Nanobody variants against a helix-turn-helix regulator

The target was a helix-turn-helix transcriptional regulator from Neisseriaceae, or possibly one domain of it: KFGEKKMQTERRLRLPDVCHMVGYGTTKIYEGMKNGTFPKGRKDGRITYWLESEIQRWILETAEAASKN

The starting nanobody, numbered sequentially along its chain: QVQLQESGGGLVQAGGSLRLSCTVSGRTSSRYTMGWFRQAAGKGREFVAAMNGFFGNTYHTDSVKGRFTISKDSAKNTMYLQMNSLKPEDTAVYYCAHMDELLDVKKAENYDNWGQGTQVTVSS

This is the structural model for those sequences.
């Protein structure tokens, strides 16, 4: 923090958290990761996680696309 | 209006390397997807690789994973496809493509703008 820009607090999310937040089942999440419509997530060893900000950004991007009508 | 220009194609021996470039001009947006597709003689266009500008993720078709790497230089508005360990089966016209929407990156029909193509020929 010192000598750098302020950092917002981040939270690591695991797959169940992500499913809950976006209202998707695991199949749809994995499909989107493969075809580029959902963020791939990050690795820490064998653990896959997402940053909360990544999921929030996805929510915003998809809301913007839905509102173009 | 987005315009795309490919370069870097050519003739190379199997096992060799090439680096393709795609320079983007026209309207600028920070939220877009760039992709590489290829078309071998007598076949349809097939997905090779893409970079999703929404999340910074990259995608590769199975046959090129570990051999091809997609990257970009934002200062030059240029996307690259580094192709290593080339095989005769990689021979094709390679096209770069662009879209502004968050859609399936592997579907050519989702891309709005296309380059003219650059020939890659890999001899045995």
């Amino acid at each position: 923090k010192f000598g750098e820009k302020k950092m917002q607090t981040e939270r690591r999310l695991r797959l169940p958290d992500v499913c809950h937040m976006v209202g998707y089942g695991t199949t749809k999440i994995y499909e989107g990761m493969k075809n580029g419509t959902f963020p791939k997530g990050r690795k820490d060893g064998r653990i896959t996680y997402w940053l909360e900000s990544e999921i929030q950004r996805w929510i915003l991007e998809t809301a913007e696309a839905a509102s173009k009508n | 209006q987005v315009q795309l220009q490919e370069s870097g194609g050519g003739l190379v021996q199997a096992g060799g390397s090439l680096r393709l470039s795609c320079t983007v001009s026209g309207r600028t947006s920070s939220r877009y997807t760039m992709g590489w597709f290829r078309q071998a003689a007598g076949k349809g266009r097939e997905f090779v690789a893409a970079m999703n500008g929404f999340f910074g993720n990259t995608y590769h078709t199975d046959s090129v994973k570990g051999r091809f790497t997609i990257s970009k230089d934002s200062a030059k508005n240029t996307m690259y496809l580094q192709m290593n360990s080339l095989k005769p089966e990689d021979t094709a016209v390679y096209y770069c493509a662009h879209m502004d929407e968050l859609l399936d990156v592997k579907k050519a029909e989702n891309y709005d703008n296309w380059g003219q193509g650059t020939q890659v020929t890999v001899s045995s």

All the structures and binding effects described here were computed, and none was measured.

We began with three swaps in the nanobody: F55L, T58V and K106F. In CDR2, F55 lay against the target's F38, P39 and W58, and the backbone of T58 hydrogen-bonded to target K40. In CDR3, K106 bonded to the backbone of target K34.

Predicted binding improved, and this variant became the reference. L55 rested on target T37, F38 and P39, V58 kept the backbone bond, and F106 settled against target N35. The binder's L102 left target T37, but its S30, R31 and F54 gained contacts with target E61, A65 and R57, respectively. The smaller leucine may have let the binder sit closer to that helix, though we could not divide the credit among the swaps.

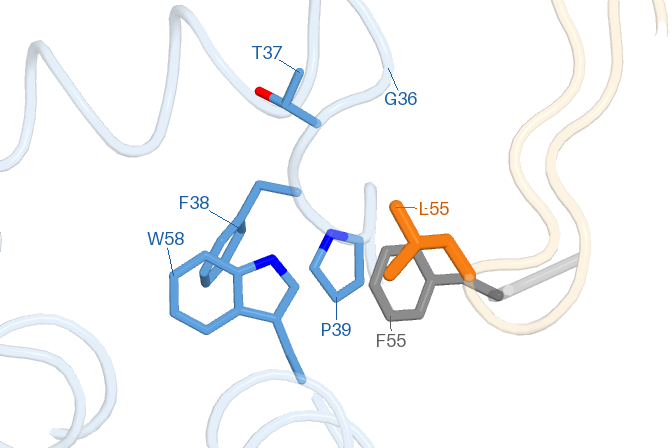
F55L beside target T37, F38, P39 and W58, with the old side chain gray, the new one orange and the target's residues blue. Throughout, dashed lines are the polar contacts of just the one model drawn; some don't hold up in repeat predictions, and the text doesn't count them.

Next came L103R, in CDR3, where the leucine only grazed target N35, G36 and T37. The calculation favored it, and R103 was carried into the reference. Arginine made equally faint contact, while neighboring L102 returned to target T37. The contacts hardly explained the gain, but a charged side chain may suit a largely exposed position better than a greasy one.

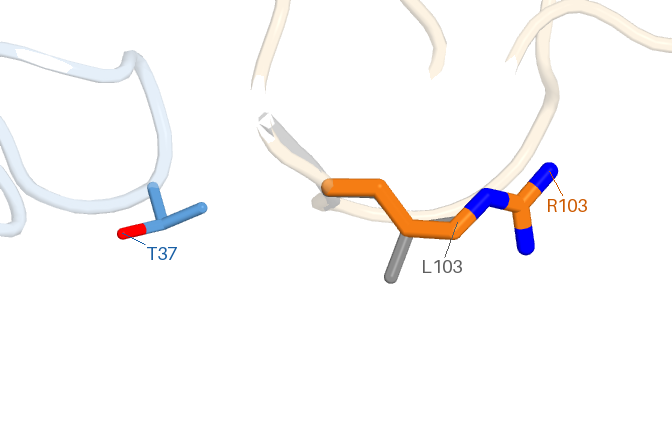
L103R near target T37.

In CDR1 we tried R31N. The arginine lay along target E61 and A65 and formed salt bridges with E61 and E64, near the like charge of K68. This variant was far less likely to bind, by the model. N31 just brushed E61, and the binder's L55 slipped off target T37. Asparagine, short and neutral, probably lacked both the reach and the charge for those glutamates.

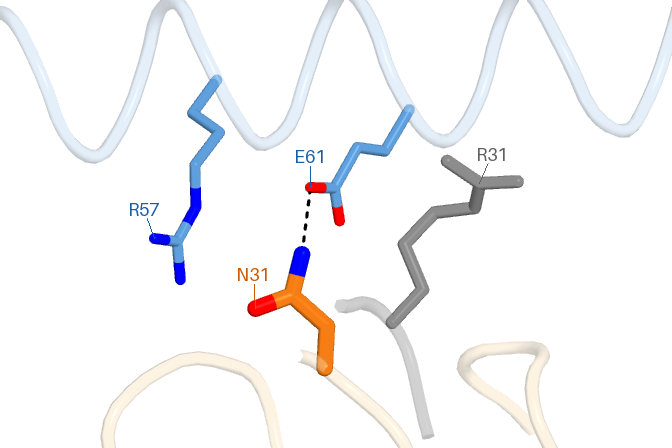
R31N near target R57 and E61, with the old binder laid onto the new pose.

Another variant combined S30E, R31L and N52K. S30 hydrogen-bonded to target E61, R31 held its salt bridges, and N52 bonded to the backbone of target G36. It ranked far worse, and the model could not place it with confidence. Setting a glutamate beside E61 while removing the arginine could have turned attraction into repulsion, though the long lysine may also have fitted poorly.

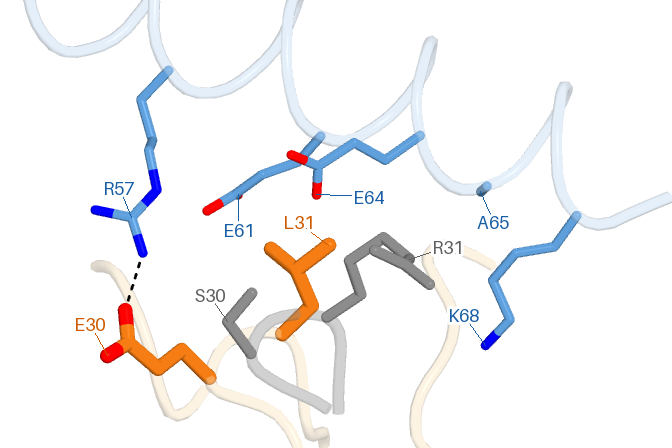
R31L and S30E with target R57, E61, E64, A65 and K68.

We then tested L55Q, Y59F and D104Y together. L55 covered target T37, F38 and P39, and D104 leaned on target N35. Y59 lay across target K34, G36 and K40, hydrogen-bonding to the backbone of M33 and G36. Predicted binding was greatly reduced, with no reliable pose. A polar group on a nonpolar patch, a missing hydroxyl and extra bulk beside N35 were all plausible causes.

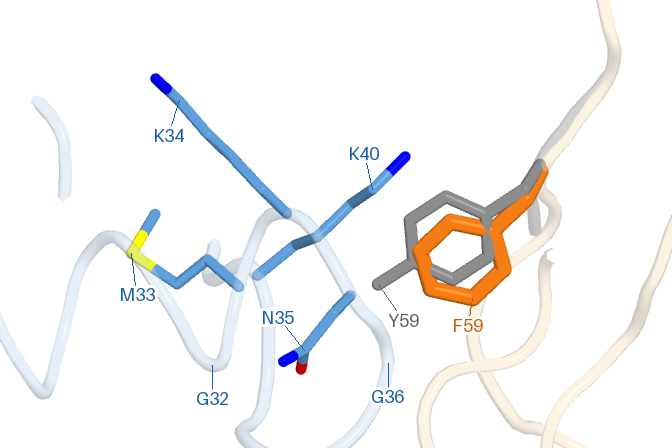
Y59F among target residues G32 to G36 and K40, with the variant laid onto the earlier design's pose.

Y59Q changed that same tyrosine alone, with its backbone partners M33 and G36 and its packing on the target's K34, G36 and K40. The calculation strongly disfavored the swap and gave no trustworthy arrangement of the complex. Glutamine can make hydrogen bonds too, so the site probably needed the rigid ring, both to fill space and to hold the hydroxyl in position.

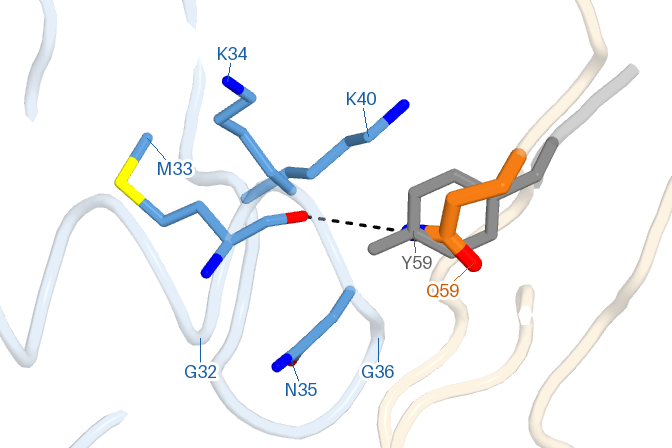
Y59Q with target residues G32 to G36 and K40.

The next swaps were N52S, L55G and V105L. N52 bonded to target G36, and L55 sat on the T37 to P39 stretch. V105 touched target N35 and G36, with a backbone-to-backbone hydrogen bond to N35.

The combination was expected to reduce affinity sharply. L105 preserved the valine's contacts, but S52 hardly reached G36, and G55 only skimmed target E54. The binder's S30, R31 and N57 also lost contacts. The two shortened CDR2 side chains were therefore the likelier culprits.

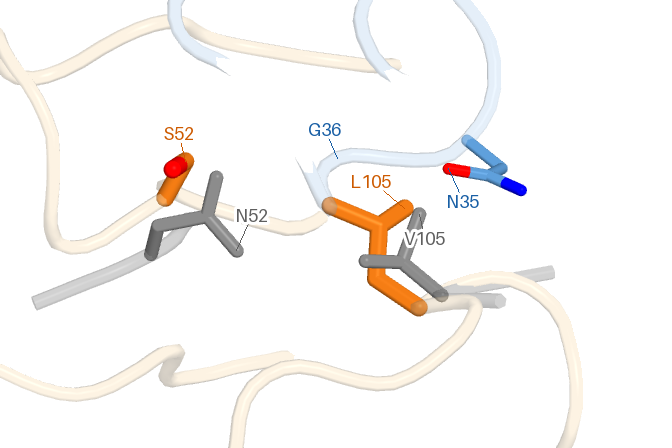
V105L and N52S beside target N35 and G36.

With L55F, R103G and F106K, two positions returned to their starting residues. In the reference, L55 touched target T37 to P39, R103 grazed N35 to T37, and F106 rested on N35. This variant ranked far worse. F55 reached target W58 again and K106 recovered its bond to the K34 backbone, while G103 stayed peripheral. However, the binder's S30 lost target E61, and R31 lost A65. Those CDR1 contacts had arrived with L55 and F106, which suggested that one or both helped seat CDR1.

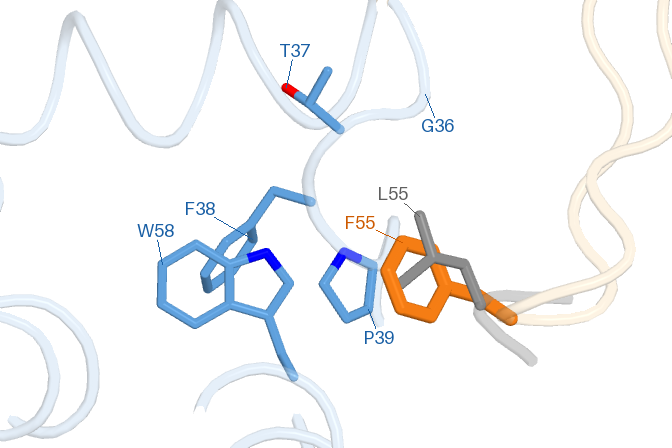
L55F with target G36, T37, F38, P39 and W58.

R31N, N52S and L55Y replaced the binder residues that paired with target E61 and E64, bonded to G36, and covered T37 to P39. By the model, binding became much less likely, and the pose was too uncertain to read. R31N had been very costly on its own, so this told us little about the serine or the tyrosine.

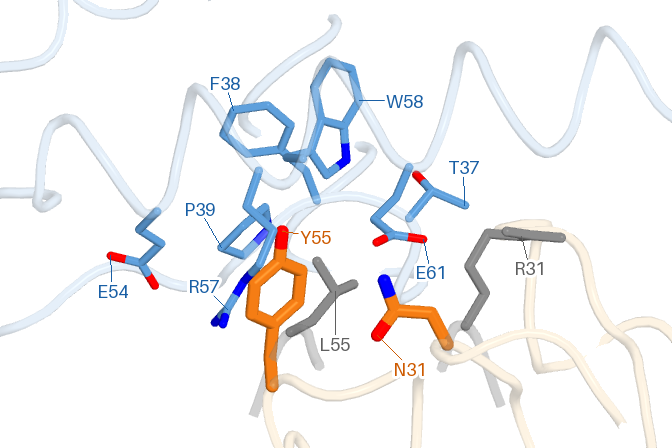
L55Y and R31N near target T37, F38, P39, E54, R57, W58 and E61.

R103K exchanged the arginine that lightly touched target N35, G36 and T37. Predicted binding was essentially unchanged, and the reference kept R103. Lysine brushed the same residues. Arginine's particular hydrogen-bonding geometry seemed unnecessary here, and either long, positive side chain could serve.

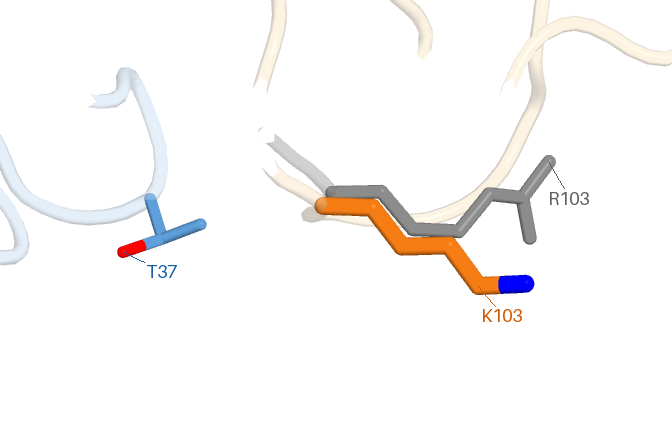
R103K near target T37.

We also combined R31N, V58T and D104P. R31 bridged to target E61 and E64, V58 bonded through its backbone to K40, and D104 touched N35. A large drop in affinity was expected. T58 and P104 kept their predecessors' contacts, although the binder's V105 came away from target G36. N31 made only glancing contact with E61 and A65, and the missing salt bridges could have accounted for the result by themselves.

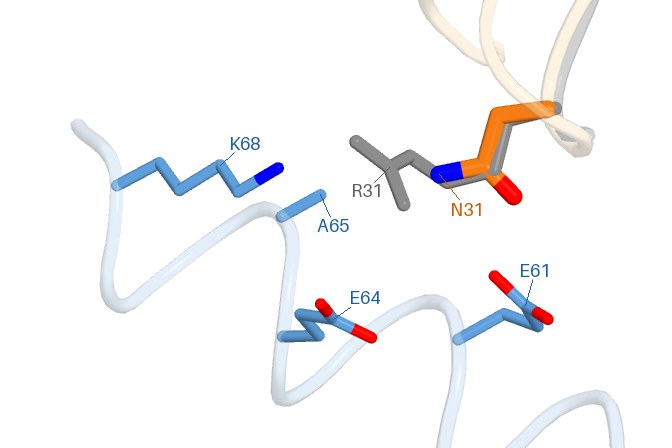
R31N with target E61, E64, A65 and K68.

F54P came with V58T and D104S. The binder's F54 nestled against R57, W58 and E61 on the target helix, while V58 and D104 met target K40 and N35. The variant was heavily disfavored by the calculation, which found no dependable pose. Proline removed a broad aromatic surface and may have bent CDR2, making it the main suspect, though it was not tested alone.

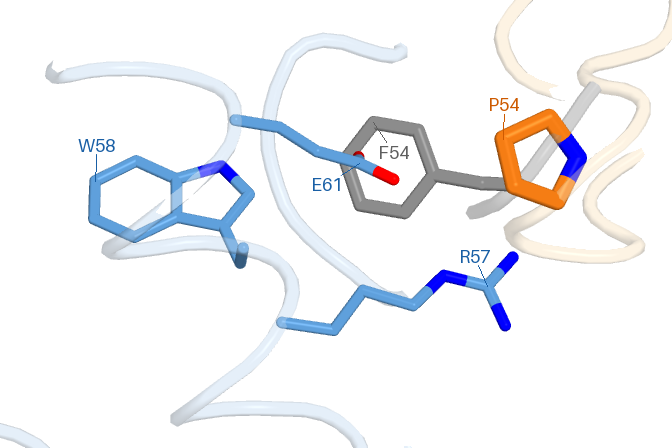
F54P with target R57, W58 and E61.

F106A was a single swap of the ring that rested on target N35. Predicted binding fell steeply. A106 held no lasting contact with the target, and the effects spread. The binder's L55 traded target T37 for E54, F54 picked up P39, and S30 and R31 lost their contacts with E61 and A65, respectively. The ring apparently helped set the angle of the whole nanobody.

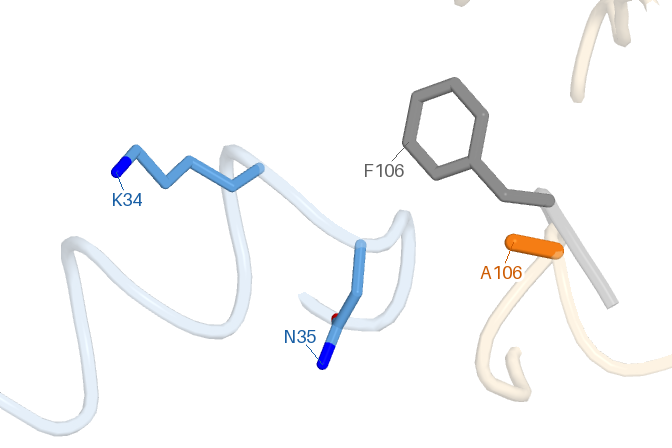
F106A beside target K34 and N35.

Then we tried R31L, L102M and D104E. R31 paired with target E61 and E64, L102 touched T37, and D104 touched N35. This variant ranked worse, though not drastically.

L31 lay against target E61 and T62 without salt bridges. M102 extended over T37, F38 and P39, and E104 added a hydrogen bond to N35. CDR2 shifted, with N52 losing its bond to target G36 and F54 leaving E61 for new contacts. The added packing and bonding may have partly offset the missing charge.

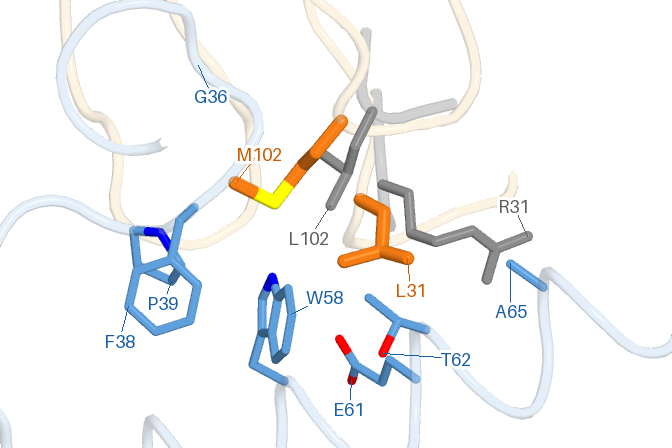
R31L and L102M near target G36, F38, P39, W58, E61, T62 and A65.

R31Q, L55V and F106L altered the arginine at the target's glutamates, the leucine on T37 to P39, and the ring on N35. The model judged this variant much less likely to bind. Q31 hydrogen-bonded to E61 but could not form a salt bridge. V55 only skimmed target E54, and L106 scarcely met K34 and N35. The binder's S30, N57 and Y59 lost hydrogen bonds as well. Even these mild-looking swaps seemed to give up too much charge and reach.

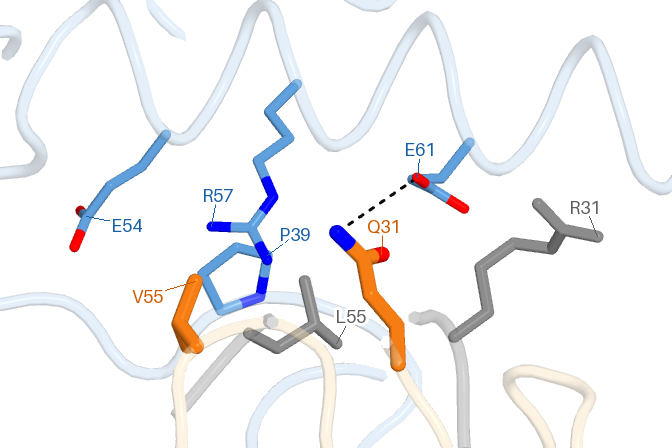
R31Q and L55V near target P39, E54, R57 and E61, with the old binder laid onto the new pose.

We turned to N52G, N57R and D104Y. N52 bonded to the backbone of target G36, N57 bonded to that of F38 and K40 while lying against K40, and D104 touched N35. Predicted binding was much reduced, and no convincing pose emerged. Removing both asparagines probably loosened the hold on the target's backbone. An arginine near K40 or a bulky tyrosine near N35 may have added to the cost.

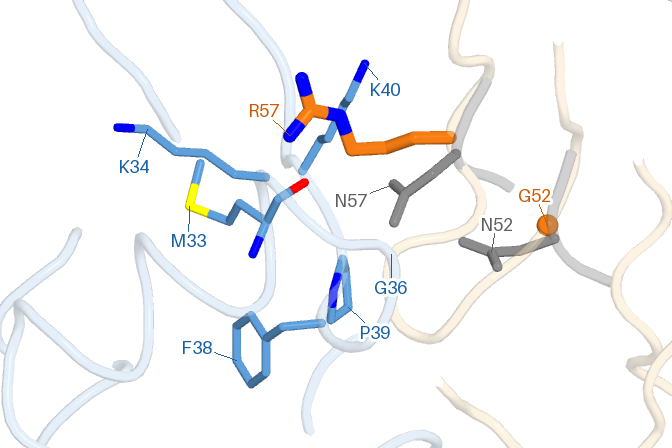
N57R and N52G near target M33, K34, G36, F38, P39 and K40, with the variant laid onto the earlier design's pose.

The best design overall was thus the reference carrying F55L, T58V, L103R and K106F. It ranked far better than the start, and its interface was predicted with confidence.

Its sequence was: QVQLQESGGGLVQAGGSLRLSCTVSGRTSSRYTMGWFRQAAGKGREFVAAMNGFLGNVYHTDSVKGRFTISKDSAKNTMYLQMNSLKPEDTAVYYCAHMDELRDVFKAENYDNWGQGTQVTVSS

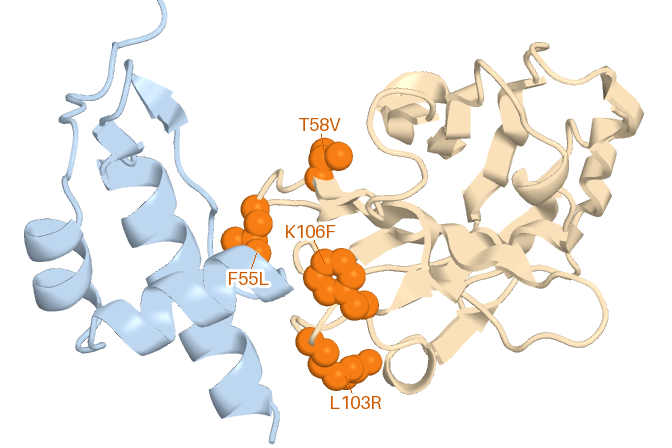
The whole final complex, with the target pale blue, the binder pale orange and the side chains that differ from the start as orange spheres.

So what did this target want from a binder? On the helix bearing E61 and E64, the predictions favored the reach and positive charge of R31, supported by a hydrogen bond from S30 and the ring of F54. Along the target's M33 to K40, they favored the ring and hydroxyl of Y59, a large ring at binder position 106, and leucine at 55. The best design also held that stretch through the amides of N52 and N57 and the backbones of V58 and V105, with L102 and D104 packing alongside. At peripheral position 103, arginine and lysine served about equally.

The evidence was firmest for binder positions 31, 59, 103 and 106, where single swaps were tested. The predictions argued against a neutral residue at 31, losing the tyrosine at 59, and shrinking 106. Less directly, they warned against shortening 52 or 55 and against proline at 54.